Editing a minibinder against a Paraburkholderia acyl carrier protein

The starting design is a 94-residue minibinder that lays two helices against an acyl carrier protein from Paraburkholderia. Every structure and outcome described here is computed, and none is measured.

Target sequence: MIETAVQKAIALQFGLGDASVNLDAPLSEYDADSLDLVELVMTIEDELDIEIPDDEFGDITLGTKLAGLTGRKLVEIATKFKG

Starting design: SDLLKRLIKRFARRLLDRYAELLRNAAKRYVKDEDLSVDEIIEKLEDLADMILERLDRVLKRLGLSEREIERYKRYIRENFYEIKEEIEEKKNQ

Modelled complex:
Amino acid sequence: MIETAVQKAIALQFGLGDASVNLDAPLSEYDADSLDLVELVMTIEDELDIEIPDDEFGDITLGTKLAGLTGRKLVEIATKFKG
Amino acid sequence: SDLLKRLIKRFARRLLDRYAELLRNAAKRYVKDEDLSVDEIIEKLEDLADMILERLDRVLKRLGLSEREIERYKRYIRENFYEIKEEIEEKKNQ
């Protein structure tokens, strides 16, 4: 359920049709930038009705953290706040 | 329906606030970078603000907001950028 919500959010954000999203792929494979992450996180928050603190992602404008970020990590973070 | 429109405007406002926060946080980080001159910091912030404005335009149009509402949101980002720029330039003179 959380995994499905995150997969759907990633698919929507990057225009990935019906293909199943690989949660272990880094978001940089979709050429994601900091604005994509902001939008993606907000989509996940709305889908799951949660609020994820900004400090879970460090400084969004630091490319190294974004480059290593995966959908799997987003699932882990969302799980902490879904309760 | 009125409910759907309210949810969309709430999302758009949250997005606007997050983009404004992103701009301010980038400014704080760039100011601390010893390798960046004031002019380089302002250029990087202007590039970020332009990227935000372009993305905001695309996202809010896709959500169905009016041109007037979109322009109000874009103006807010521009005002934030100029406020930050003035703060940085004033610190250079001190």
């Amino acid at each position: 359920m959380i995994e499905t919500a995150v997969q759907k959010a990633i698919a929507l954000q990057f225009g990935l049709g019906d293909a199943s999203v690989n949660l272990d792929a880094p978001l940089s494979e979709y050429d994601a930038d900091s604005l994509d992450l902001v939008e993606l996180v907000m989509t996940i928050e709305d889908e799951l009705d949660i609020e994820i603190p900004d400090d879970e992602f460090g400084d969004i404008t630091l490319g190294t953290k974004l480059a290593g970020l995966t959908g799997r990590k987003l699932v882990e973070i969302a799980t902490k706040f879904k309760g | 329906s009125d409910l759907l429109k309210r949810l969309i405007k709430r999302f758009a406002r949250r997005l606007l606030d997050r983009y404004a926060e992103l701009l301010r946080n980038a400014a704080k980080r760039y100011v601390k970078d010893e390798d960046l001159s004031v002019d380089e910091i302002i250029e990087k912030l202007e590039d970020l603000a332009d990227m935000i404005l372009e993305r905001l335009d695309r996202v809010l149009k896709r959500l169905g907001l009016s041109e007037r509402e979109i322009e109000r949101y874009k103006r807010y980002i521009r005002e934030n950028f100029y406020e930050i720029k003035e703060e940085i330039e004033e610190k250079k003179n001190q």

The target's surface mixes hydrophobic side chains with acidic ones. On binder helix 1, F11, R14, L15 and R18 gather around target M42, with the arginines also pairing with nearby acids. Farther along, Y19 touches target L35 and V38, and R29 reaches target D59 and L62. Binder helix 2 brings M51, I52 and R55 against target L35. This design is the current lead until a trial improves on it.

Q: In trial 1, should I expect R55I to boost binding?

A: No, expect a large decline. Binder R55 forms salt bridges with target D33, D36 and E39 while resting against L35. With isoleucine, the binder cannot be placed reliably on the target. The likely reason is that a short, neutral side chain cannot pair with this acidic cluster.

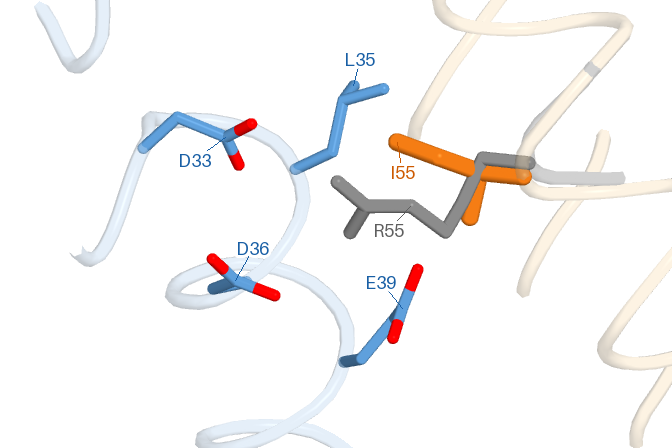
R55I, overlaid on the earlier pose near target D33, L35, D36 and E39, with the old side chain gray, the new one orange and target residues blue. In every panel, a dashed line is a polar contact in that particular model; the discussion ignores those that don't recur across predictions.

Q: Tighter or looser binding after R14W in trial 2?

A: Looser, by prediction. Binder R14 lies against target M42 and makes salt bridges with E45 and D46. The variant has no dependable pose to inspect, but tryptophan carries no charge, so losing those pairings is a plausible cause.

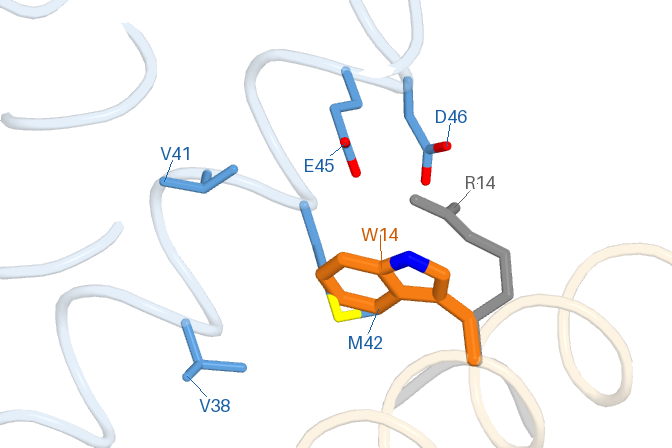
R14W, overlaid on the earlier pose near target M42, E45 and D46.

Q: In trial 3, is the effect of L15E on affinity positive, negative, or null?

A: Strongly negative, as modelled. Binder L15 helps cover target M42, and with glutamate the predicted complex becomes uncertain. The edit probably costs twice, removing a hydrophobic contact and bringing negative charge to an acidic surface.

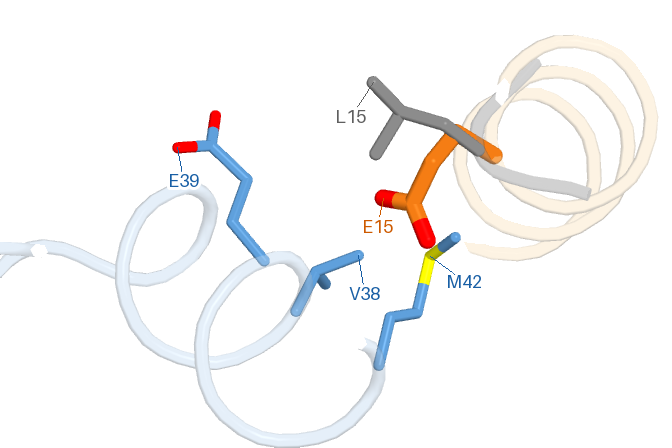
L15E, overlaid on the earlier pose near target V38, E39 and M42.

Q: What is the net effect on binding when trial 4 gives the current lead R29T?

A: Essentially none is predicted. Binder R29 touches target L62 and forms a salt bridge with D59. Threonine keeps the L62 contact and hydrogen-bonds to D59, apparently an even trade. The current lead keeps R29.

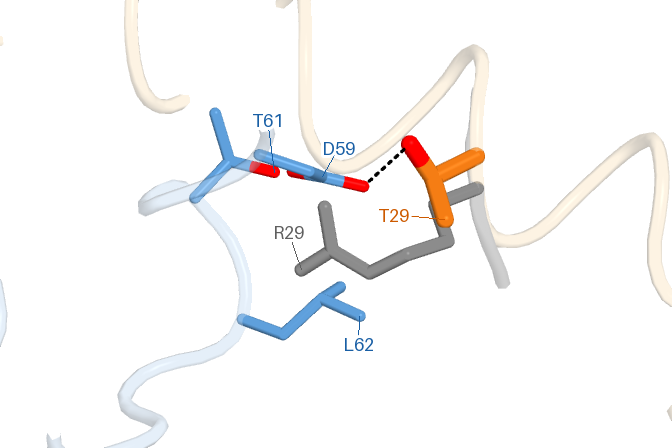
R29T beside target D59, T61 and L62.

Q: Would the F11L variant of trial 5 outcompete the current lead for the target?

A: No, it is predicted to lose. Binder F11 sets its ring against target M42, whereas the leucine variant settles into no trustworthy pose. Leucine is also hydrophobic, which suggests that the ring's size or flat shape matters.

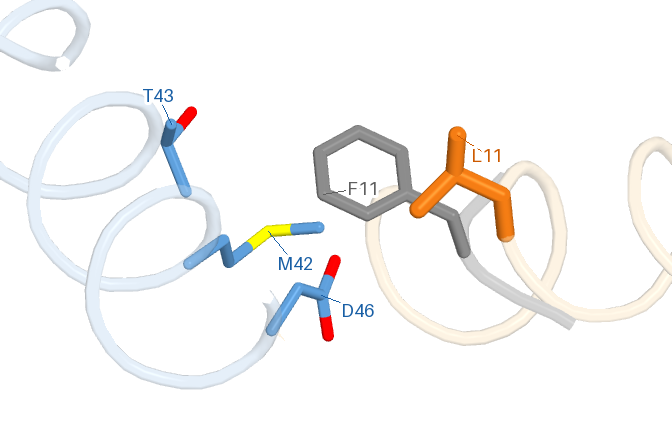
F11L beside target M42, T43 and D46.

Q: Were the binder to carry N25M, as in trial 6, how would it fare against the target?

A: Better than the current lead, the prediction says. Binder N25, on helix 1, has no lasting contact with the target, but methionine reaches target F57 and G58. Binder R18 also gains contact with target F57, and binder L22 with target L62. A flexible, nonpolar side chain seems to extend the packed surface. N25M is carried forward.

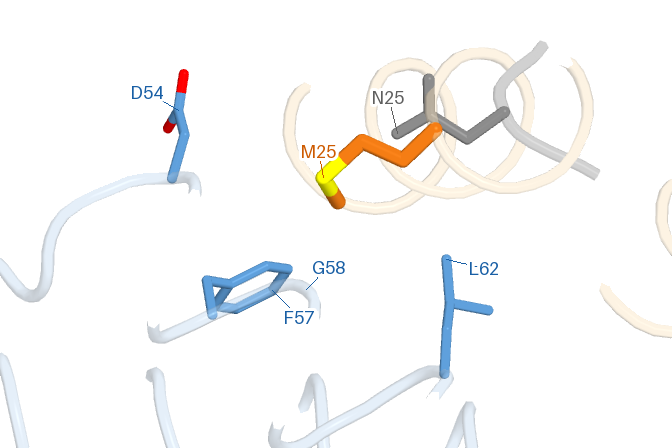
N25M beside target D54, F57, G58 and L62.

Q: In trial 7, should I expect R55Y to boost binding?

A: No, expect a steep decline. Replacing the arginine that pairs with target D33, D36 and E39 again leaves the binder's placement unresolved. Tyrosine can donate a hydrogen bond, but that appears to be a poor substitute for positive charge.

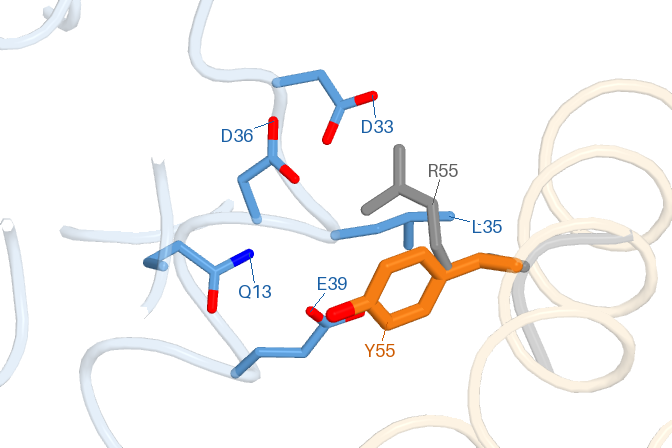
R55Y, overlaid on the earlier pose near target D33, L35, D36 and E39.

Q: Tighter or looser binding after M51A in trial 8?

A: Neither, really, as computed. Binder M51 leans on target L35, which alanine only grazes. The contact seems dispensable, perhaps because binder Y19, I52 and R55 also cover that leucine. M51 stays.

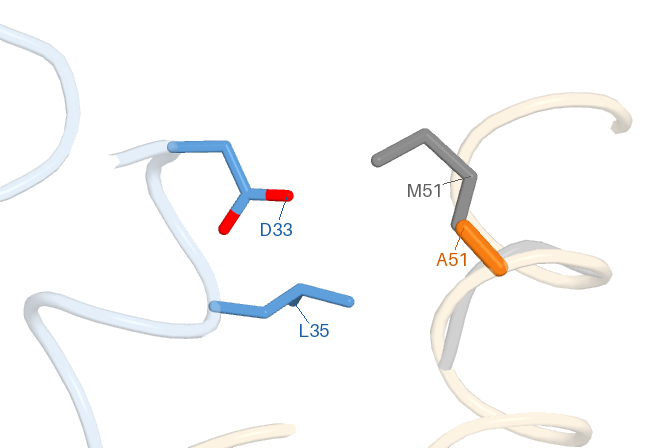
M51A beside target D33 and L35.

Q: In trial 9, is the effect of F11W on affinity positive, negative, or null?

A: Positive, by prediction. Tryptophan keeps phenylalanine's contact with target M42 and adds a hydrogen bond to target D46, while binder M51 picks up target D33. The broader ring and its NH group could each help where a methionine borders an acid. F11W joins N25M in the current lead.

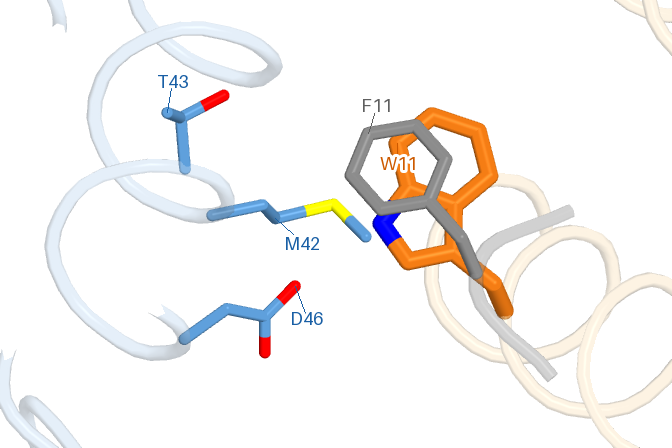
F11W beside target M42, T43 and D46.

Q: What is the net effect on binding when trial 10 introduces E21N?

A: A net gain is predicted. Binder E21, on helix 1, holds a negative charge close to target D54. Asparagine hydrogen-bonds to that acid instead, and binder R18 gains a hydrogen bond to the backbone of target I52. Turning a repulsion into an attraction probably explains the gain. E21N is kept.

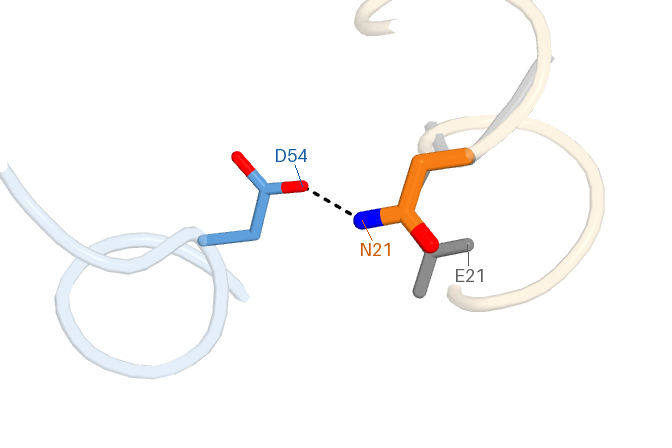
E21N beside target D54.

Q: Would the Y19F variant of trial 11 outcompete the current lead?

A: Yes, it is expected to. Removing the hydroxyl gives up a hydrogen bond to target E39, while the ring stays against target L35 and V38. The contacts alone do not explain the gain, though a less polar ring may suit this hydrophobic patch. Y19F is carried forward.

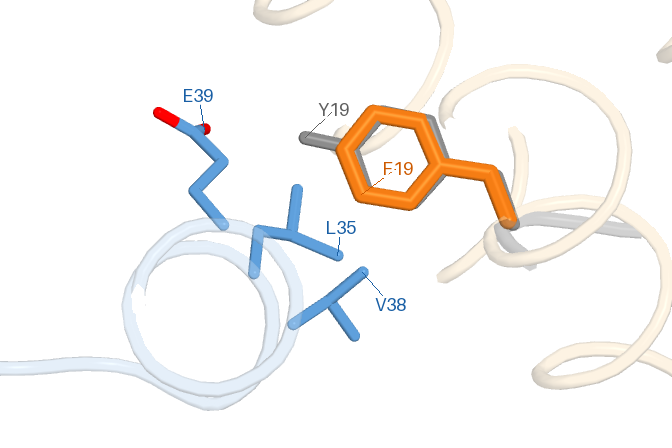
Y19F beside target L35, V38 and E39.

Q: Were the binder to carry W11Y, as in trial 12, how would it fare?

A: On par with the current lead, as modelled. Both rings rest on target M42. The hydrogen bond from binder W11 to target D46 no longer appears in the current lead, so aromatic packing may be this position's steadier contribution. W11 stays.

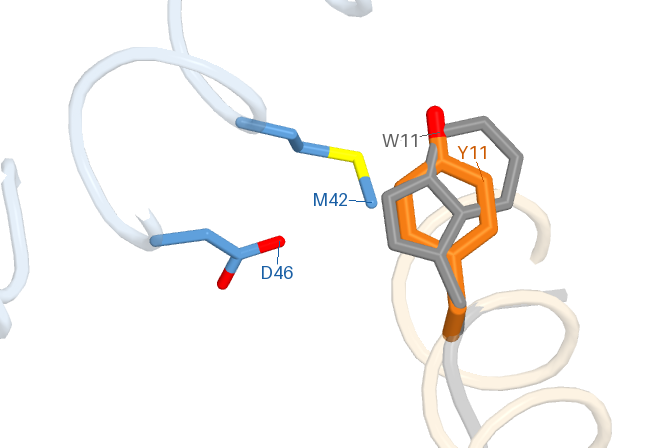
W11Y beside target M42 and D46.

Q: In trial 13, should I expect R18V to boost binding?

A: No, expect a large drop. Binder R18 now touches target V38, forms salt bridges with E45 and D54, and hydrogen-bonds to the backbone of target I52. Valine instead contacts target M42 and F57, the pose shifts, and binder M25 loses target G58. The new packing apparently cannot replace arginine's polar network.

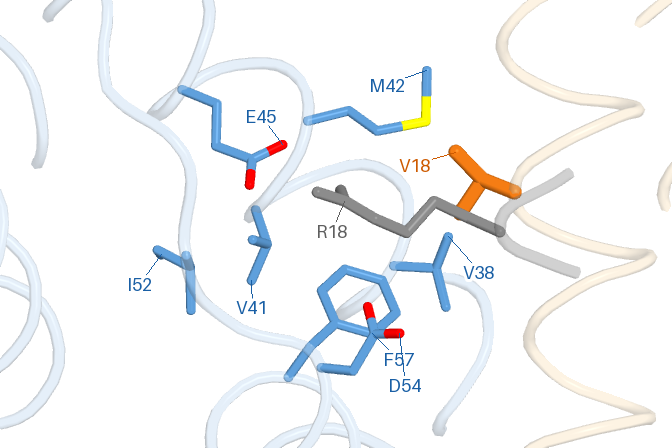
R18V among target V38, M42, E45, I52, D54 and F57.

Q: Tighter or looser binding after the binder edit I52Y in trial 14?

A: Looser is the prediction. Both side chains touch target L35. Elsewhere, binder R18 gains packing against target D54, while binder L22 loses target L62. The bulkier ring may disturb the fit, but the contacts give no clear cause.

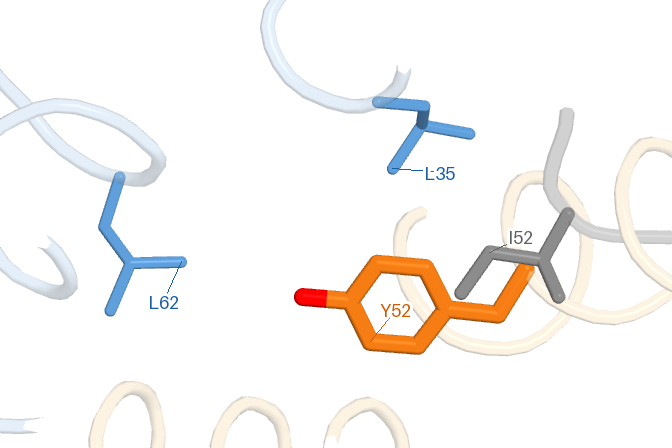
Binder I52Y beside target L35 and L62.

Q: In trial 15, is the effect of W11I on affinity positive, negative, or null?

A: Negative, as computed. Isoleucine hardly reaches target M42, where tryptophan makes steady contact. Binder R18 gains target F57, and binder M25 loses target D54. Together with F11L, this suggests that smaller aliphatic side chains cover the methionine less well than rings do.

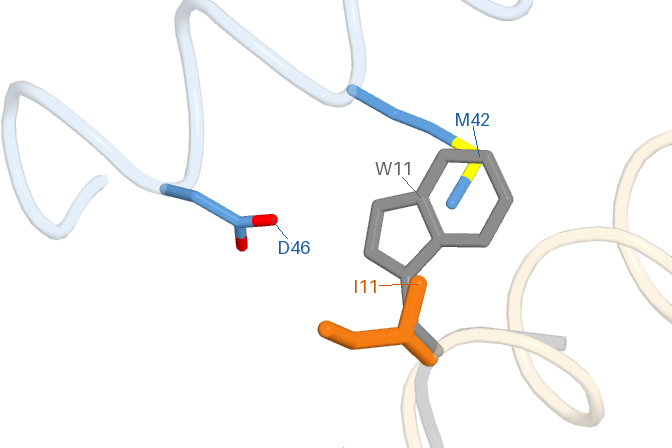
W11I beside target M42 and D46.

Q: What is the net effect on binding when trial 16 introduces R29I?

A: No real change is expected. Isoleucine gives up the salt bridge but still touches target D59 and L62. Binder L22 loses target L62, and binder M25 loses target D54. As with threonine, the charge here seems optional. The edit is not kept.

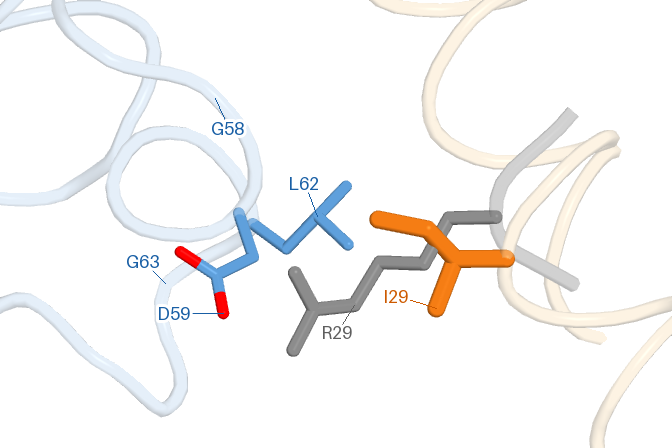
R29I beside target G58, D59, L62 and G63.

Q: Would the D2E variant of trial 17 outcompete the current lead?

A: Plausibly not; they are predicted to be evenly matched. At the start of binder helix 1, neither side chain makes lasting contact with the target, and the charge is unchanged. D2 stays.

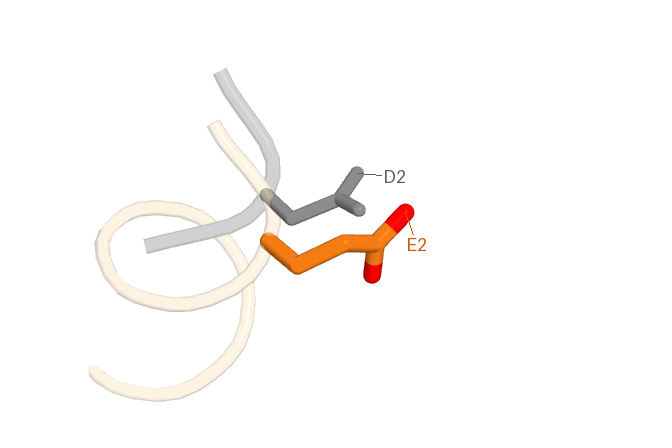
D2E, with no target residue close enough to draw.

Q: Were the binder to carry R18I, as in trial 18, how would it fare?

A: Far worse than the current lead, by prediction. Isoleucine touches target V38, M42 and F57 but lacks arginine's links to target E45, D54 and the I52 backbone. Binder R14 takes over the D54 and backbone links while giving up target D46, and binder M25 loses target D54. One arginine apparently cannot do the work of both.

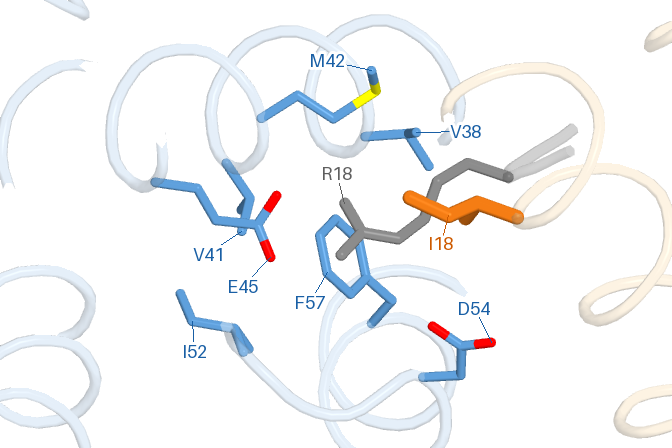
R18I among target V38, M42, E45, I52, D54 and F57.

Q: In trial 19, should I expect R55W to boost binding?

A: No, expect a sharp decline. Tryptophan lies against target L35 and E39, but the salt bridges to D33, D36 and E39 are gone. Binder I52 also loses target L35, and binder M25 loses target D54. Alongside R55I and R55Y, this points to a need for charge that hydrophobic bulk does not meet.

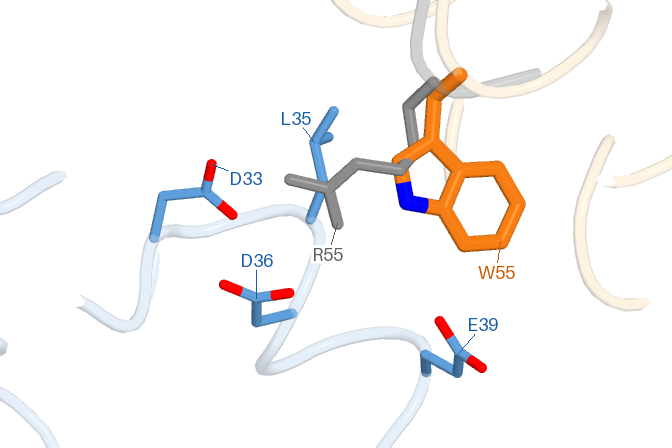
R55W beside target D33, L35, D36 and E39.

The best design overall comes from trial 11 and carries F11W, Y19F, E21N and N25M. It is predicted to bind far better than the starting design, and its interface is modelled with confidence.

Final design: SDLLKRLIKRWARRLLDRFANLLRMAAKRYVKDEDLSVDEIIEKLEDLADMILERLDRVLKRLGLSEREIERYKRYIRENFYEIKEEIEEKKNQ

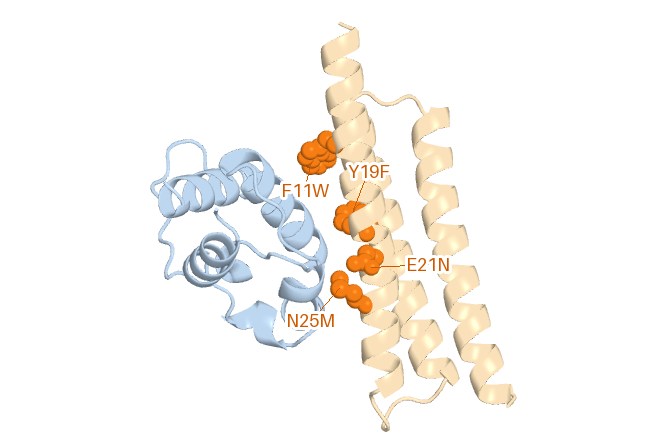
The final complex, with the target pale blue, the binder pale orange and the side chains from F11W, Y19F, E21N and N25M as orange spheres.

Against this target, the predictions favor a binder that covers target L35, V38 and M42 with hydrophobic side chains and meets the surrounding acids with arginine. Binder R55 pairs with target D33, D36 and E39, and binder R18 with target E45 and D54. Every replacement tried for either brings a large predicted loss. Binder R14 supports them at target E45 and D46.

For packing, the predictions favor tryptophan or tyrosine at binder position 11, leucine at 15, phenylalanine at 19, methionine at 25 and isoleucine over tyrosine at 52. At binder position 21 they favor a neutral hydrogen-bond partner for target D54. Binder positions 2, 29 and 51 tolerate the edits tried. They argue against placing acids near target M42 or D54, shrinking the binder's ring at 11 to an aliphatic side chain, and trading binder R14, R18 or R55 for hydrophobic contact.